Designing a minibinder for a Microthrixaceae CAP domain protein

The target is a CAP domain-containing protein from a Microthrixaceae bacterium, possibly one domain of it.

Target sequence: MKTRAKTLLLVPVLAFLLAGCEGGEFARSIQLTNQYREAHGVHVVLNNATLQAKAQNWAEVLAAEGRLVHSNLAEGAGGGWHALGENLAMASSIDEAQQLFVNSPSHRRTLVSSRYNQVGVGVATRGGRYYVVQVFGG

Starting binder, 74 residues: MKKYDKLLIVENSENIRVIAEDEDGNEFQHPITQEDLKNPEVAKIYEKLRDGIDTDEAIEKLKKFVKPEPYKFQ

In silico complex, binder last:
């Protein structure tokens, strides 16, 4: 028996709304990233569920510890990548985190790298601060 | 016959790491710092690795400038 299947429109709608609330922050990060990439003549990156799950898990670790440390990028990213990149920020908003990435030469290089065609973003909060993790793959 | 397999370039705000598996199945990483990239020879090697051109030779040359480390997840 599939628990999802027994549920009428209400449960899928509710699950969709909850996922949308959780997804709004990482979706904003991807939107801003793709706006920046397009402005610089680089193809967009598409959400990848495996990278997203990895990035979310790491964001939760960072929030729990209250500090920024890069992950082991190959761990949990799945197979088949030729390149992986990671940006981390701690900020008061998603837009501020993105501005921090744009204003940092090393993070900006990752944002606009043509080596990537996929991205996963994780967002966690602690003490009014967002911990934003972007994992890029190509 | 390839000397290295599973080439993966990993970058973050602190460094670039070139990860590969040797013939014996041992995974190594070659951390390339911003200081290393100031050397034009290292920059050229990195470009070849990034573009997937002559990668076995590029990894061998990279060892002359960057000391390989065992690769481990944390």

The site comprises the target's strand from H82 to E86, helical residues S106, H107, R109 and T110, and loop residues including H70, L73, W81, R115 and Y116. All structures and binding effects here are model predictions, not experimental findings. Mutations are in the binder, each made on the running best, initially the starting design.

1. Is the E11Q variant predicted to be the better binder? No, far worse. On the binder's first strand, E11 pairs its backbone with target L84 and E86, hydrogen-bonds to T110 and Y116, and forms a salt bridge with R115. The variant has no reliable pose. Glutamine keeps the size but drops the charge, suggesting that this spot prefers a carboxylate.

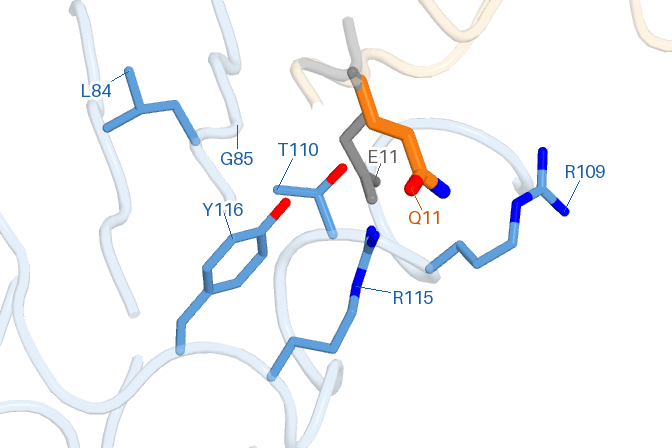
E11Q overlaid on the earlier pose near target T110, R115 and Y116, with the old side chain gray, the new orange and target residues blue. Dashes in these pictures mark polar contacts in a single prediction; only those that persist from model to model count as bonds in the text.

2. What does V10S do to predicted affinity? It lowers it. V10, on the same strand, rests against target L73; with serine, the model cannot place the binder confidently. A small polar group is probably a poor partner for leucine.

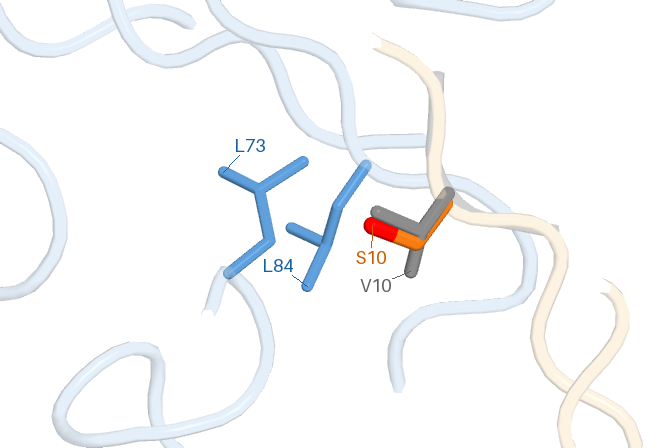
V10S with target L73 and L84.

3. Is L8I positive, negative or null for predicted affinity? Negative, most likely. First-strand L8 lies against target W81, H82, A83 and L84, while the variant's placement is uncertain. Isoleucine is similarly hydrophobic, so its branching close to the backbone may be what fits badly.

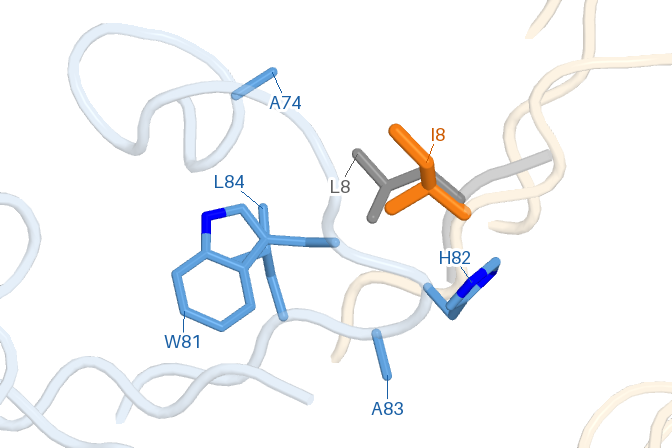
L8I with target W81, H82, A83 and L84.

4. Is I9G predicted to bind better? No, worse. I9 makes backbone hydrogen bonds with target H82 and L84, joining the two strands, and no dependable pose emerges with glycine. Glycine could make those bonds too, but its flexibility may loosen the strand.

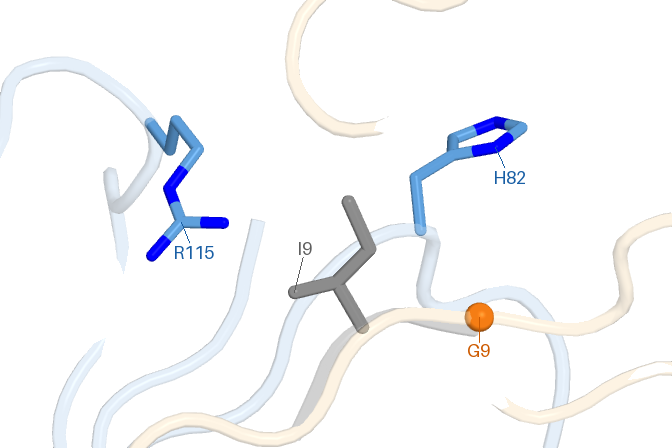
I9G overlaid on the earlier pose near target H82 and R115.

5. How does L7Q affect predicted affinity? It lowers it. First-strand L7 only grazes target W81 and H82, yet the variant lacks a convincing pose. Such light contact does not explain the loss.

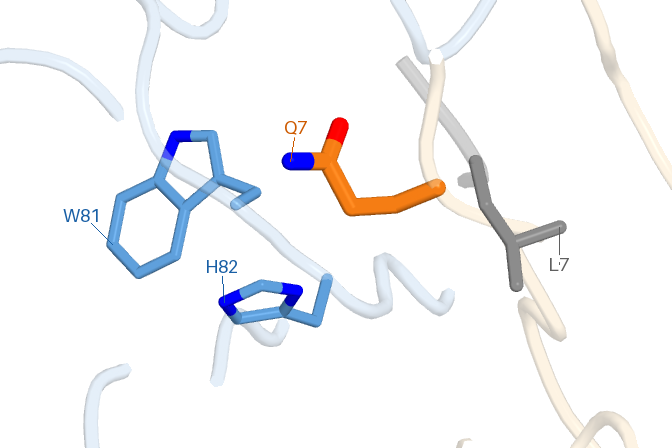
L7Q overlaid on the earlier pose near target W81 and H82.

6. How does F73R rate for predicted affinity? Positive, most likely, and it becomes the running best. F73, in the binder's tail, leans on target E75, whereas arginine makes no lasting target contact. The contacts leave this gain unexplained.

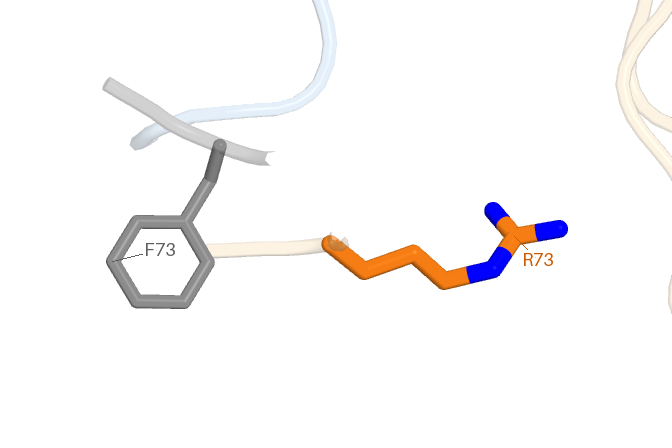
F73R, the old binder overlaid on the new pose, with no target residue close enough to draw.

7. Is R50Q predicted to be the better binder? Yes, and it joins F73R in the running best. In the binder's second helix, R50 lies against target R115 and shares a backbone hydrogen bond with it; glutamine keeps only the packing. Removing a positive charge beside another may ease repulsion.

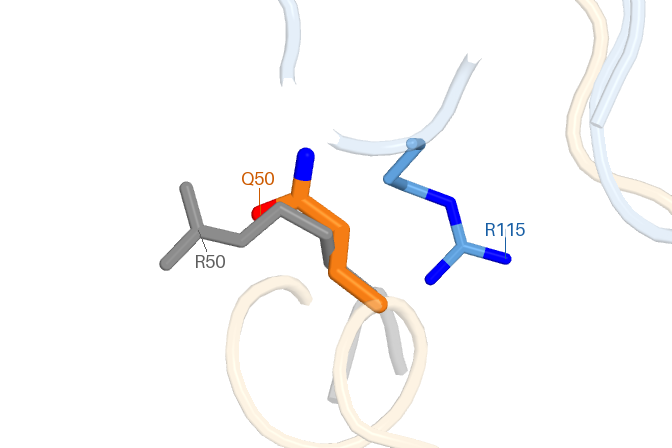
R50Q with target R115.

8. What does E11A do to predicted affinity? It lowers it sharply. Alanine cannot reproduce E11's side-chain hydrogen bonds to target T110 and Y116, and the model finds no trustworthy pose. Strand pairing alone appears insufficient here.

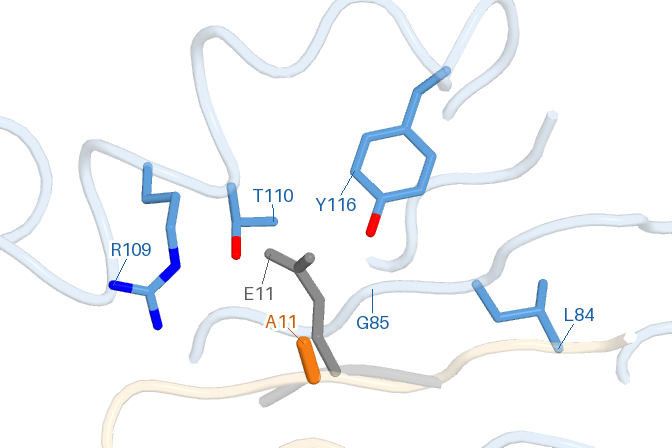
E11A overlaid on the earlier pose near target R109, T110 and Y116.

9. Is V10L+Q50R positive, negative or null for predicted affinity? Strongly positive, and it becomes the running best. L10 reaches target L84 as well as L73, while the restored R50 still rests on R115. Binder I9 gains contact with target A83 and E11 with T110, though L8 loses W81, A83 and L84. This design differs from the weaker variant 6 only by V10L, so fuller hydrophobic packing there probably supplies the gain.

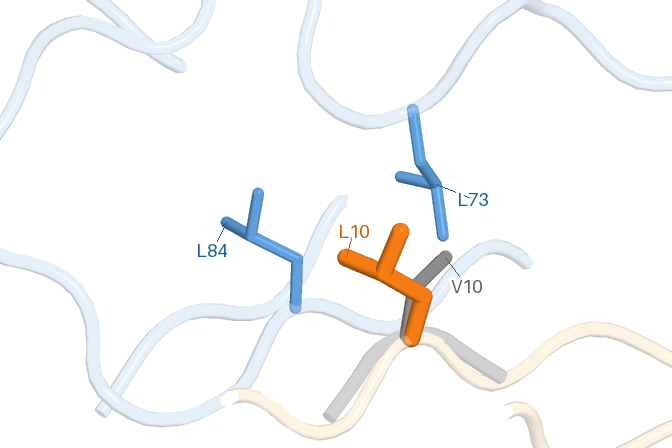
V10L with target L73 and L84.

10. Is I9T+L10Y predicted to bind better? No, far worse. I9 pairs with target H82 and L84 and touches A83, and L10 sits against L73 and L84; the variant has no settled pose. Both mutations add hydroxyls to a hydrophobic stretch, but this result cannot apportion the blame.

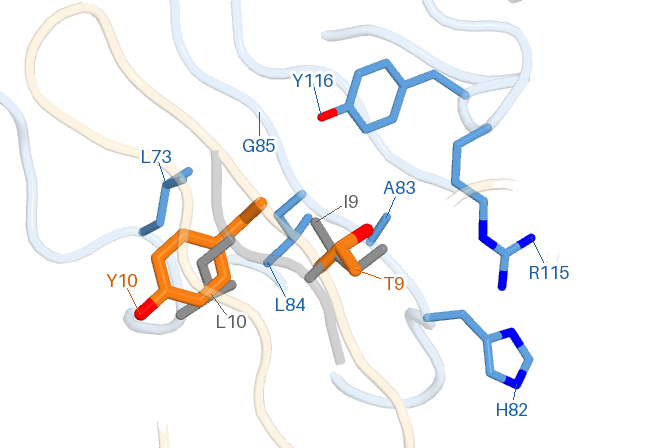
I9T+L10Y overlaid on the earlier pose near target L73, H82, A83 and L84.

11. How does P31I affect predicted affinity? It raises it, and the running best now carries it. Neither residue at this third-strand position makes sustained contact with the target. Isoleucine suits a strand better than proline does, so the benefit may come through the binder's fold.

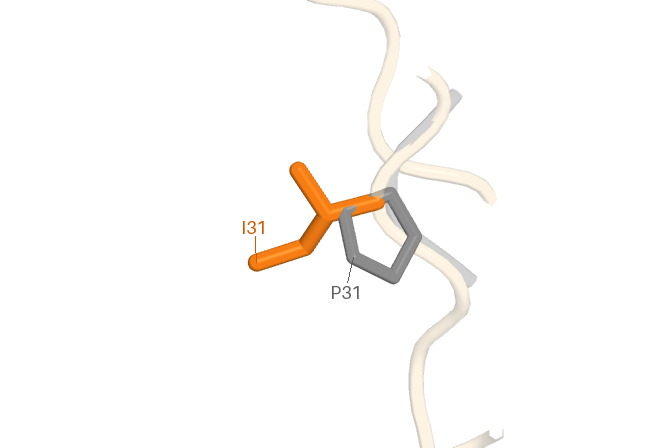
P31I, with no target residue close enough to draw.

12. How does L8M rate for predicted affinity? Null, most likely, so L8 stays. Leucine now touches target H82, while methionine touches W81 and L84 instead. The flexible chain seems to trade one hydrophobic contact surface for another.

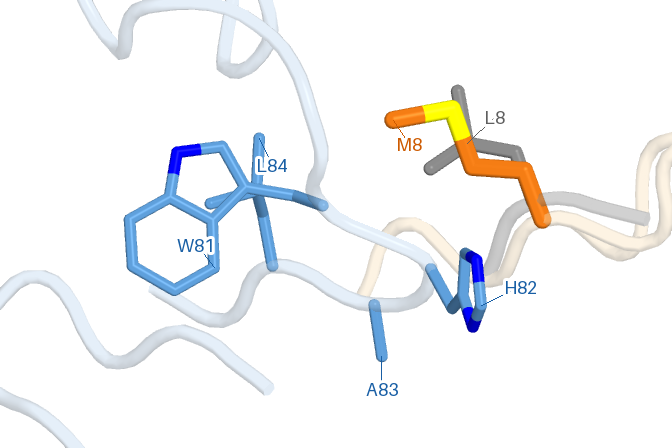
L8M with target W81, H82 and L84.

13. Is S13Y predicted to be the better binder? No, far worse. In the loop after the first strand, S13 hydrogen-bonds to target H70, makes backbone hydrogen bonds with H70 and S106, and touches H107. Tyrosine lies against both histidines but keeps only the backbone bond to H70. Its ring is probably too bulky for this polar niche.

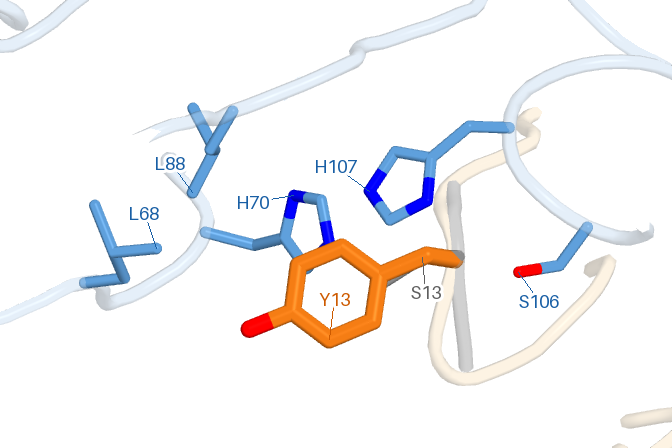
S13Y with target H70, S106 and H107.

14. What does E11D+L37V do to predicted affinity? It lowers it. D11 keeps the strand pairing and forms a salt bridge with target R109, but loses the bonds to T110 and Y116. In the first helix, V37 gives up leucine's faint contact with R109. Binder S13 also loses its bonds to target H70, while N12 gains one. Aspartate may be too short, although neither mutation is tested alone.

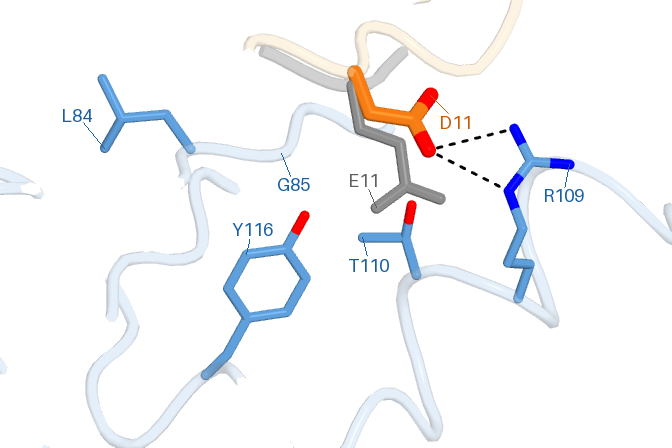
E11D with target R109, T110 and Y116.

15. Is L10Y+E14D positive, negative or null for predicted affinity? Null, most likely, and neither is kept. Y10 retains target L73 and L84 and adds A74. The shorter loop residue D14 only brushes target H70, where E14 rested, and binder R50 loses its backbone bond to R115. Tyrosine seems tolerable here, casting suspicion on I9T in variant 10, though opposing effects could be cancelling.

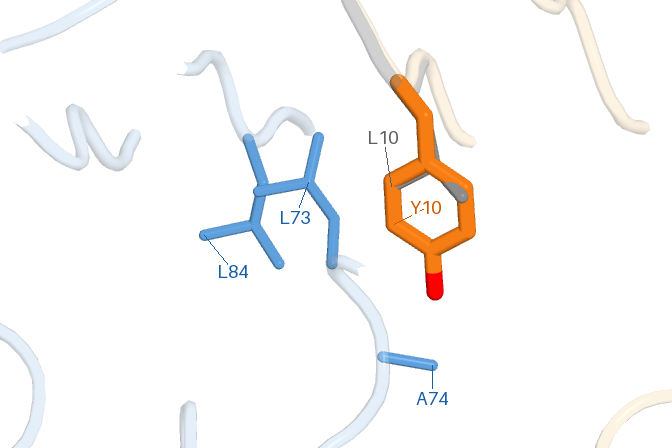
L10Y with target L73, A74 and L84.

16. Is I9M predicted to bind better? No, comparably, so I9 stays. Methionine preserves the backbone bonds to target H82 and L84 and the contact with A83, while binder Y46 gains contact with target R109. Either hydrophobic side chain apparently supports the pairing.

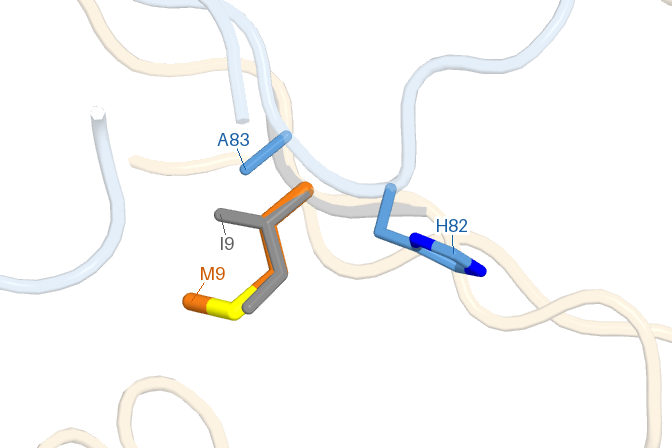
I9M with target H82 and A83.

The best design overall is variant 11, carrying V10L+P31I+F73R, with R50 restored. It has a confidently modelled interface and is predicted to bind far better than the start.

Final sequence: MKKYDKLLILENSENIRVIAEDEDGNEFQHIITQEDLKNPEVAKIYEKLRDGIDTDEAIEKLKKFVKPEPYKRQ

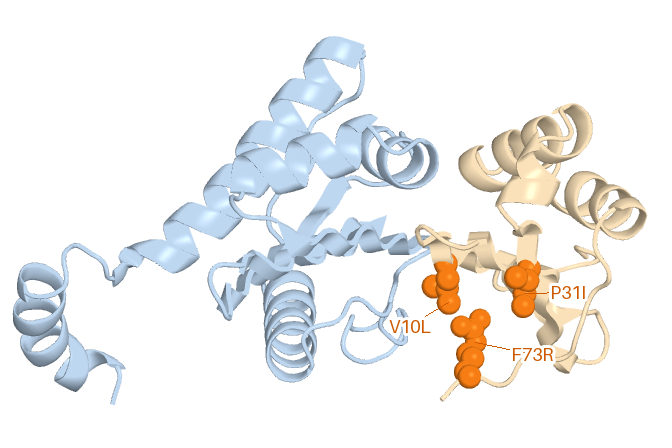
The final complex, with the target pale blue, the binder pale orange and side chains that differ from the start as orange spheres.

The predictions favor a binder strand paired with target H82, L84 and E86, with binder positions 8 to 13 carrying the interface. They favor leucine or methionine at 8, isoleucine or methionine at 9, and leucine at 10 against target L73 and L84. Position 11 wants glutamate, reaching target T110 and Y116, and position 13 a small polar serine beside H70 and S106. Away from direct contact, I31 and R73 are preferred.

They disfavor glutamine at 7, isoleucine at 8, glycine and possibly threonine at 9, serine at 10 and, most strongly, a neutral replacement for E11 or a bulky ring at 13.